Side-chain replacements in a minibinder against an HxlR-type helix-turn-helix protein

The target is an HTH hxlR-type domain-containing protein from Gammaproteobacteria, and the sequence used may be a single domain of it.

Target sequence: MINVFEYRSDCPLAKTLEAIGDRWSLIIIRDLALGAKTYSELENNPEKITTNILANRLKKLTTFSIVEKTLYQERPKRYTYGLTHKGKCLIPVLLELVKWGEEHIDNECLYPAEENQSAQG

Starting binder, 70 residues: NPPTRLERELFPLFMHYARGMLRLHGNRLSEAQKAMLKRRIANIFPDNPGFRRFAERAFDELVAAYEAMN

Modelled complex:
Amino acid sequence: MINVFEYRSDCPLAKTLEAIGDRWSLIIIRDLALGAKTYSELENNPEKITTNILANRLKKLTTFSIVEKTLYQERPKRYTYGLTHKGKCLIPVLLELVKWGEEHIDNECLYPAEENQSAQG
Amino acid sequence: NPPTRLERELFPLFMHYARGMLRLHGNRLSEAQKAMLKRRIANIFPDNPGFRRFAERAFDELVAAYEAMN
Repeated sequence: MINVFEYRSDCPLAKTLEAIGDRWSLIIIRDLALGAKTYSELENNPEKITTNILANRLKKLTTFSIVEKTLYQERPKRYTYGLTHKGKCLIPVLLELVKWGEEHIDNECLYPAEENQSAQG
Repeated sequence: NPPTRLERELFPLFMHYARGMLRLHGNRLSEAQKAMLKRRIANIFPDNPGFRRFAERAFDELVAAYEAMN
């Protein structure tokens, strides 16, 4: 078992990948950015995340201060999940990955790549 | 009212997500699932009721289009 807090190098990209460089962490961040709040909402996603993976990744993302768990009901205790400020700073990065996927994997013109207003054409 | 930059960028991503959910559930969603996804639209766009209404309409049209394929 590799300790996720042991950085392989000082490169900021390499350090970032220790936190979010698996197949699921950015999917969870996507779902939170799209308004998911409960464990059930995060588990019920199109990629079919298993509960064991979701629990493990939520723990890691919380340890890296990307995700926070908030009590919203005391009896019985119920929690929601959300992005911290640090986690919200990943939203622009996530959106650039989406743009890249649309351009280079989909090979379709779904939406124009854009910085401001959409321009058709 | 034009949407903000963030709203413009998150809306297409929500629509990708919604298409994924529809395909996962046989090109249809229960009324409970539709209501849940509409609550998520409200959570994404809390301060833009015009864009929220647009997003909800677009979501309803997407659901109808997928159900027609069944």

The site comprises the target's helical surface around Arg30, Leu34, Leu95 and Glu102, together with loop residues such as Gly35 and Pro46. The binder faces it with its first two helices. All structures and binding outcomes described here are computational predictions, not measurements. Each trial is compared with the reference, the best design up to that point.

Trial 1 makes the replacement L6E in the binder's first helix, where Leu6 only grazes the target's Ile91 and Leu95. The calculation favors it, and it enters the reference. Glu6 rests against Ile91. A largely exposed position may suit a charged side chain better than a hydrophobic one.

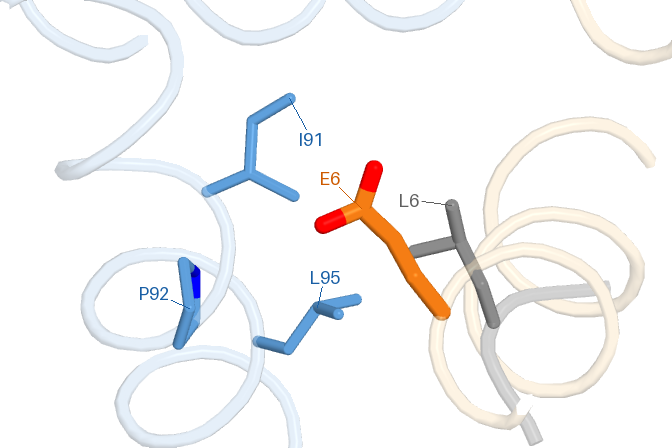
L6E near target Ile91, Pro92 and Leu95, with the old side chain gray, the new one orange and target residues blue. In every panel, a dashed line is a polar contact in that particular model; only those that persist from model to model count as bonds in the text.

Trial 2 tests I44V in the second helix, where Ile44 lies against the target's Leu34. The calculation is essentially indifferent, and Ile44 stays. Valine still reaches Leu34, so the missing carbon seems dispensable. Elsewhere in the binder, Phe14 settles onto Leu34 and Arg40 loses a hydrogen bond to the backbone of target Asp31.

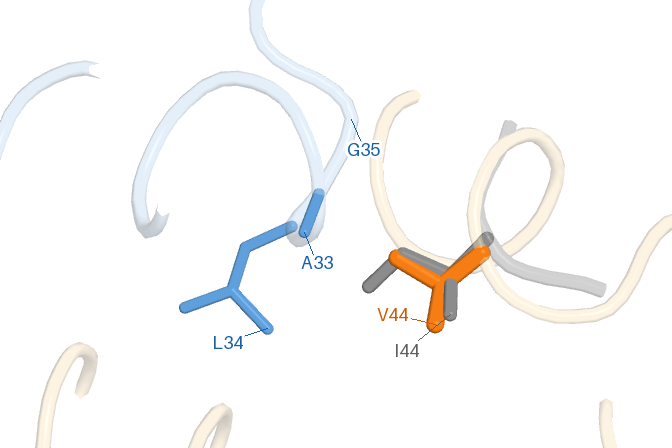
I44V beside target Ala33, Leu34 and Gly35.

Trial 3 introduces L13W at a first-helix leucine that contacts the target's Arg30, Leu34 and Val98. This replacement is disfavored. Tryptophan additionally reaches Ala33, Leu94 and Leu95, but the binder's Glu6 leaves Ile91 and its Tyr17 loses a hydrogen bond to the backbone of target Asn44. The bulky ring may displace its neighbors, at a cost that new contacts do not repay.

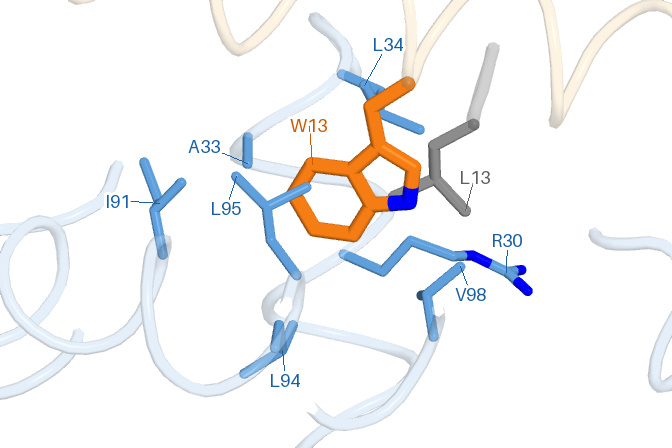
L13W among target Arg30, Ala33, Leu34, Leu94, Leu95 and Val98.

Trial 4, F14L, replaces a phenylalanine in only slight contact with the target's Leu34. The calculation disfavors the variant. Leu14 is similarly peripheral, while the binder's Leu13 loses contact with Val98. The aromatic ring may help position the helix, although the contacts offer little explanation.

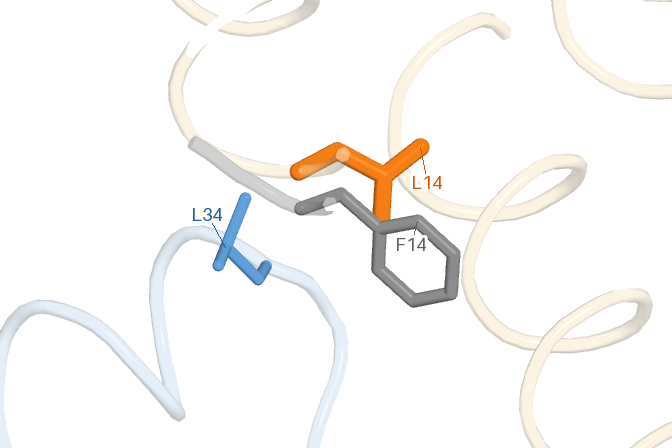
F14L next to target Leu34.

Trial 5 combines E9Q+L13R. The binder's Glu9 lies on target Leu95 and forms a salt bridge with Lys99, while Leu13 meets Arg30, Leu34 and Val98. The pair is strongly disfavored, and no reliable bound arrangement emerges. Placing arginine among hydrophobic residues and near Arg30 is plausibly costly, but the two effects cannot be separated.

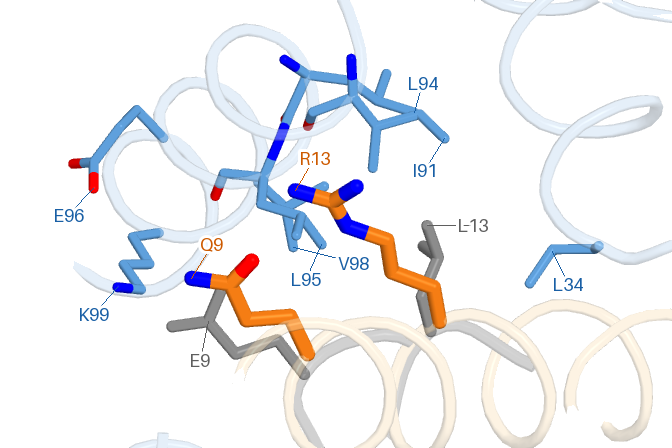
E9Q+L13R laid onto the earlier design's pose, near target Leu34, Leu95, Val98 and Lys99.

Trial 6 applies E9T alone to the glutamate that touches the target's Leu95 and Lys99. The result is disfavored by the calculation. Thr9 contacts Ile91 and Leu95 but cannot form the salt bridge, and binder Leu13 loses Arg30. The missing charge pair may contribute, as may threonine's poor fit to helices.

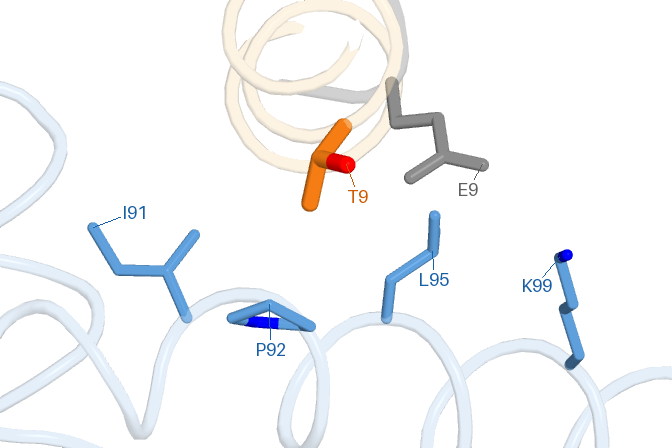
E9T with target Ile91, Pro92, Leu95 and Lys99.

Trial 7, E6M+E9L, replaces the glutamates resting on target Ile91 and on Leu95 and Lys99, respectively. The calculation disfavors this combination. Met6 and Leu9 retain Ile91 and Leu95, but the salt bridge disappears, as do hydrogen bonds from binder Arg40 to the target backbone. Added hydrophobicity apparently brings little at this edge of the interface.

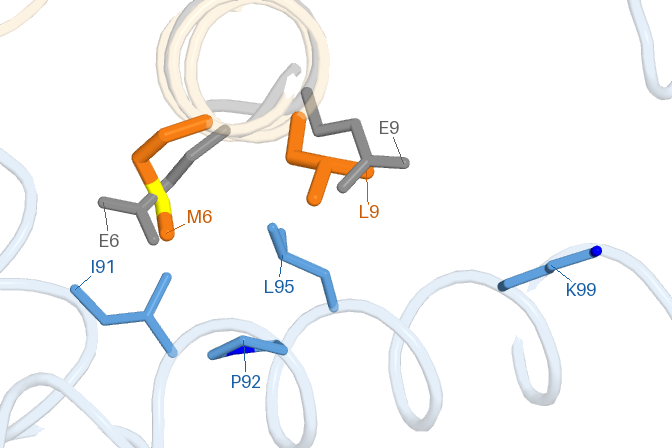
E6M+E9L facing target Ile91, Pro92, Leu95 and Lys99.

Trial 8 pairs E6P+F14V, altering the binder's contact with Ile91 and its marginal contact with Leu34. The variant is heavily disfavored and cannot be placed dependably on the target. Proline lacks a backbone hydrogen-bond donor and valine is a weak helix former, so either could unsettle the first helix.

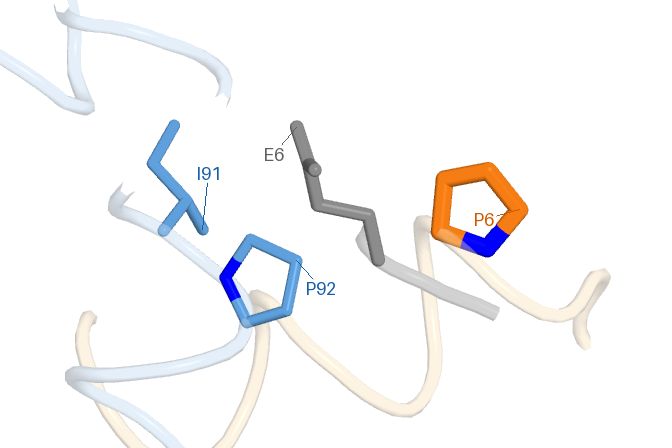
E6P near target Ile91 and Pro92.

Trial 9 makes Y17W. The binder's Tyr17 lies against target Arg30, Leu34 and Pro46 and hydrogen-bonds to the Asn44 backbone. The variant is neither favored nor disfavored, and the reference is unchanged. Trp17 keeps Leu34 and Pro46 and hydrogen-bonds to Asp31 instead, suggesting that either aromatic ring can serve.

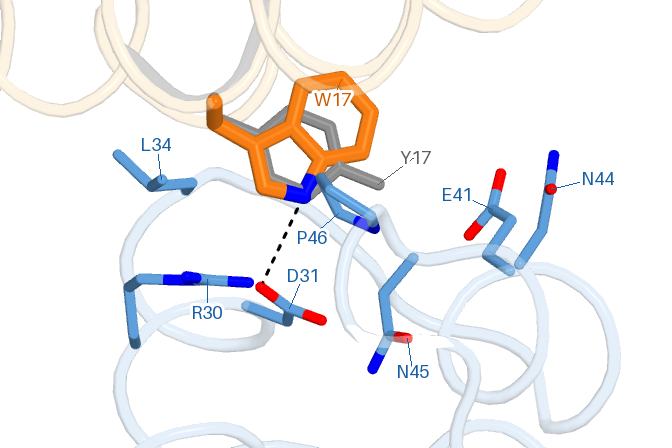
Y17W amid target Arg30, Asp31, Leu34, Asn44 and Pro46.

Trial 10 introduces G20F farther along the first helix, where glycine scarcely reaches the target's Pro46. The calculation strongly favors this replacement, which joins Glu6 in the reference. Phe20 lies against Pro46, and the binder shifts. Its Glu9 gains Pro92 and its Leu10 gains Ala33 and Ile91, whereas Glu6 leaves Ile91 and Leu13 leaves Arg30 and Val98. Aromatic rings pair well with proline, and removing a glycine should also steady the helix; both may contribute.

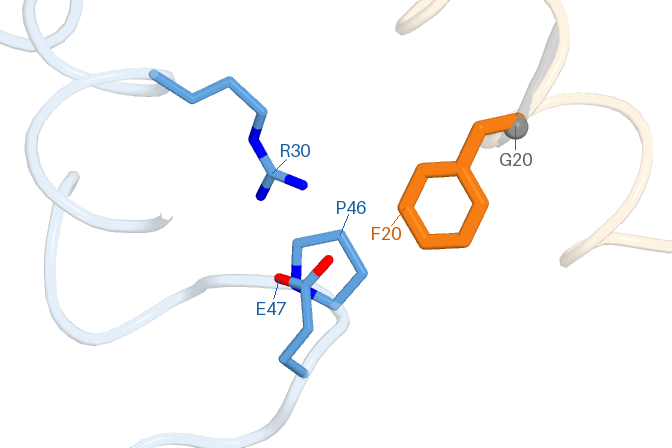
G20F near target Arg30, Pro46 and Glu47, with the old binder laid onto the new pose.

Trial 11 tests R23I+Y66W, in the binder's first and third helices, at residues with no persistent target contact. The pair is strongly disfavored, leaving the binding mode uncertain. Interface contacts do not account for this, and an effect on the binder's own fold is one possibility.

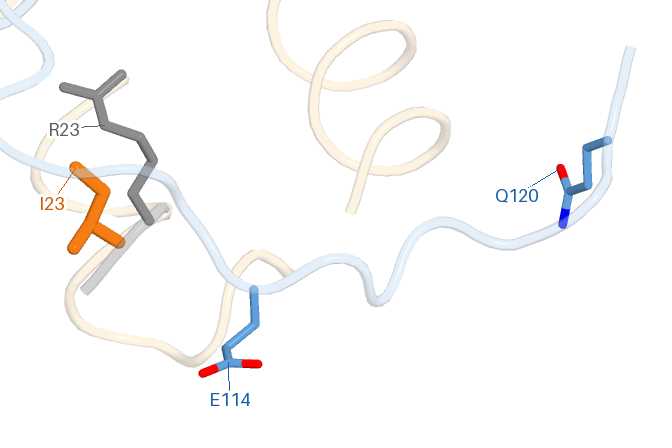
R23I with target Glu114 and Gln120.

Trial 12, L13N, changes the leucine that now sits among the target's Leu34, Leu94 and Leu95. The calculation weighs heavily against it and finds no well-defined complex. Asparagine is close to leucine in size, but these hydrophobic neighbors offer its amide no side-chain hydrogen bonds to replace those made with water.

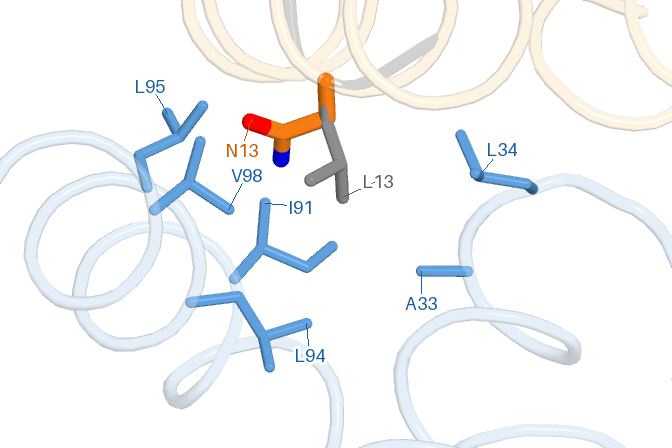
L13N laid onto the earlier design's pose, among target Leu34, Leu94 and Leu95.

Trial 13 combines E9V+L13E. Binder Glu9 now rests on target Pro92 and Leu95, and Leu13 on the same leucine cluster as before. This variant is strongly disfavored, with no trustworthy placement. Burying a carboxylate among leucines is a likely cause, although Val9 may share responsibility.

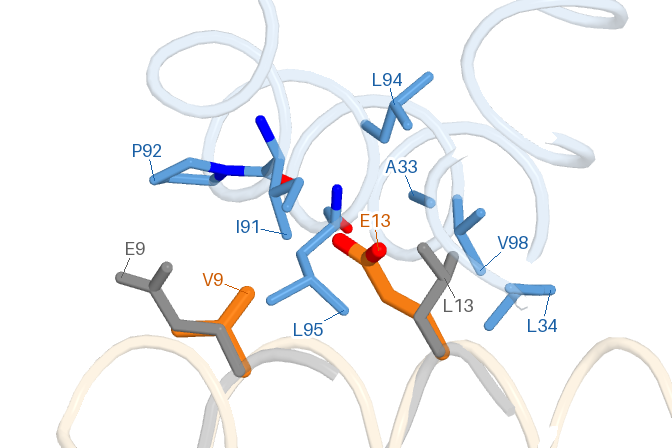
E9V+L13E laid onto the earlier design's pose, near target Leu34, Pro92, Leu94 and Leu95.

Trial 14 makes L13Y, again at the contact with target Leu34, Leu94 and Leu95. Tyrosine is sharply disfavored by the calculation, and the binder finds no definite position. Together with the tryptophan result, this suggests that the cluster accommodates a compact aliphatic side chain better than a large ring.

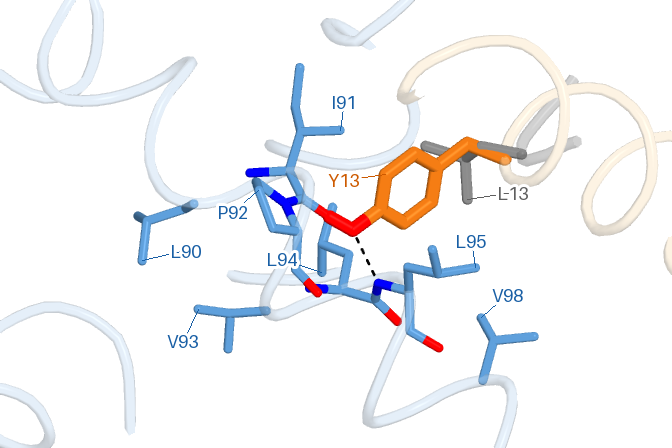
L13Y near target Ile91, Leu94, Leu95 and Val98.

Trial 15 introduces E9Q+P12E. The binder's Glu9 contacts target Pro92 and Leu95, and its Pro12 contacts Leu95. The calculation favors the pair, and both replacements enter the reference. Gln9 preserves the glutamate's packing, while Glu12 keeps Leu95 and forms a salt bridge with Lys99, which Glu9 no longer makes in the shifted pose. That charge pair and the removal of a proline from the helix are plausible benefits, but neither replacement is tested alone. The tolerance of Gln9 here also points toward Arg13 as the difficulty in trial 5.

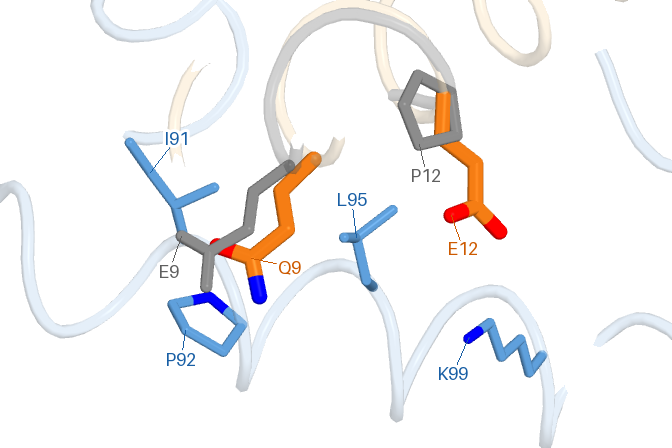
E9Q+P12E beside target Ile91, Pro92, Leu95 and Lys99.

Trial 16, L10K+L13V, replaces the leucine on target Ala33 and Ile91 and the leucine on Leu34, Leu94 and Leu95. The combination is strongly disfavored and yields no credible bound pose. Lysine brings charge to a nonpolar patch, and valine may be too short to fill the cluster; either could be responsible.

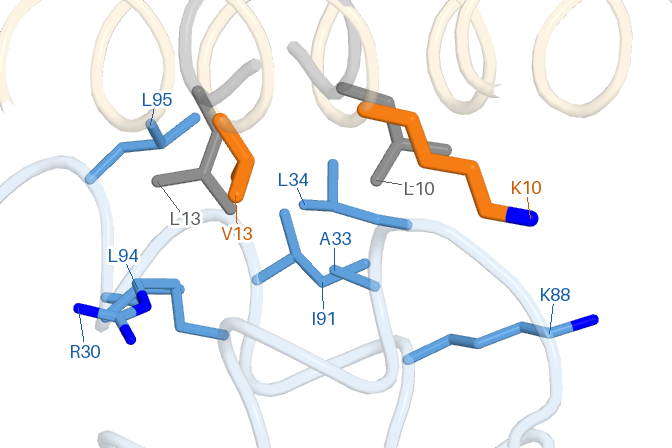
L10K+L13V with target Ala33, Leu34, Lys88, Ile91, Leu94 and Leu95.

Trial 17 applies L13Q to the side chain lodged among target Leu34, Leu94 and Leu95. The calculation strongly disfavors it, and the arrangement of the complex is again unresolved. Glutamine is longer than asparagine but presumably pays a similar price for burying an amide.

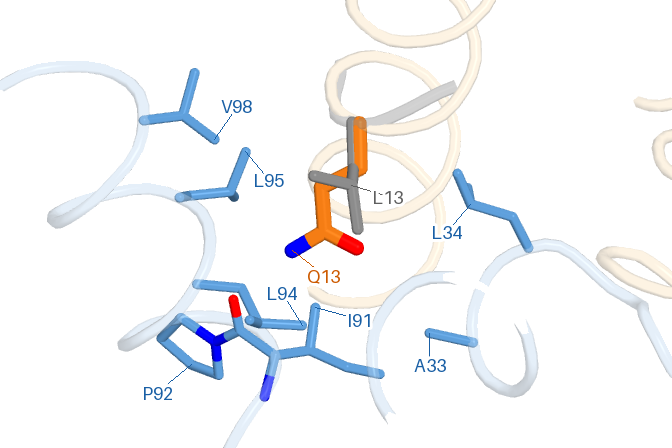
L13Q laid onto the earlier design's pose, among target Leu34, Leu94 and Leu95.

Trial 18 tests Y17K at the tyrosine spanning the target's Arg30, Leu34 and Pro46. Lysine is disfavored by a wide margin. The binder moves, bringing its Lys17 and Arg40 close to target Lys37, while its Leu10 loses Ala33 and its Leu13 loses Leu34. Lost aromatic packing and repulsion between positive charges probably act together.

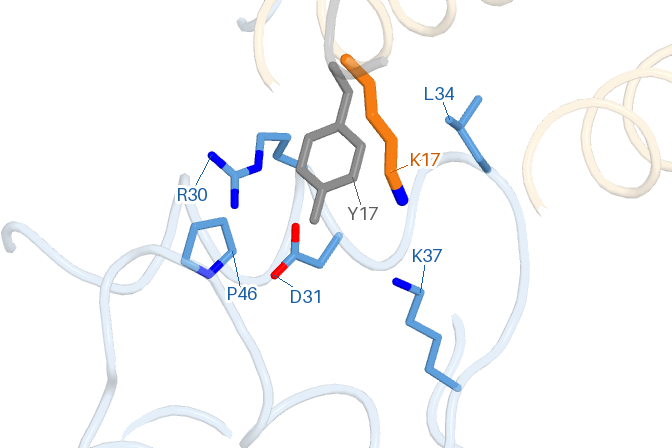
Y17K near target Arg30, Asp31, Leu34, Lys37 and Pro46.

The best design overall is the reference from trial 15, carrying L6E+E9Q+P12E+G20F. The calculation strongly favors it over the starting binder and models its interface with confidence.

Final binder: NPPTREERQLFELFMHYARFMLRLHGNRLSEAQKAMLKRRIANIFPDNPGFRRFAERAFDELVAAYEAMN

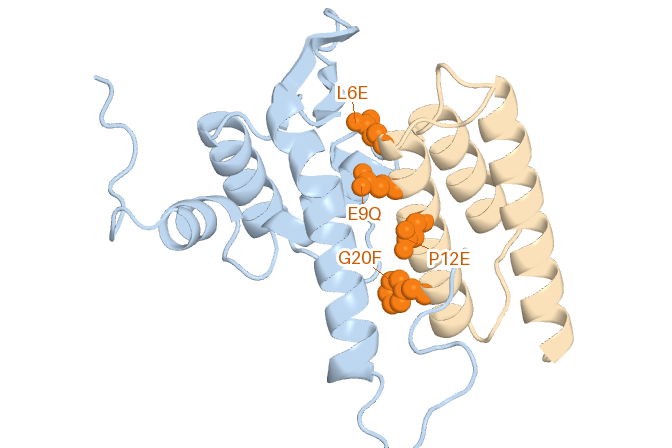
The final complex, with the target pale blue, the binder pale orange and side chains that differ from the start as orange spheres.

Against this target, the predictions favor a first helix with a hydrophobic center and polar margins. Binder Leu13 fits the target's Leu34, Leu94 and Leu95, and no alternative tried matches it, while Leu10 covers Ala33 and Ile91. Aromatic side chains are preferred at binder position 14 beside Leu34, at position 17 (tyrosine or tryptophan) over Leu34 and Pro46, and at position 20, where phenylalanine on Pro46 gives the largest predicted gain.

At the margins, the favored design has glutamate at position 6, Gln9 on target Pro92 and Leu95, and Glu12 paired with Lys99. Its His16, never varied, hydrogen-bonds to target Glu102. In the second helix, Arg40 and Asn43, also untested, engage the target loop around Gly35, and isoleucine or valine at position 44 serves against Leu34. The predictions argue against polar, charged or bulky residues at position 13, positive charge at position 17 near target Lys37, and, more tentatively, replacements that weaken the first helix.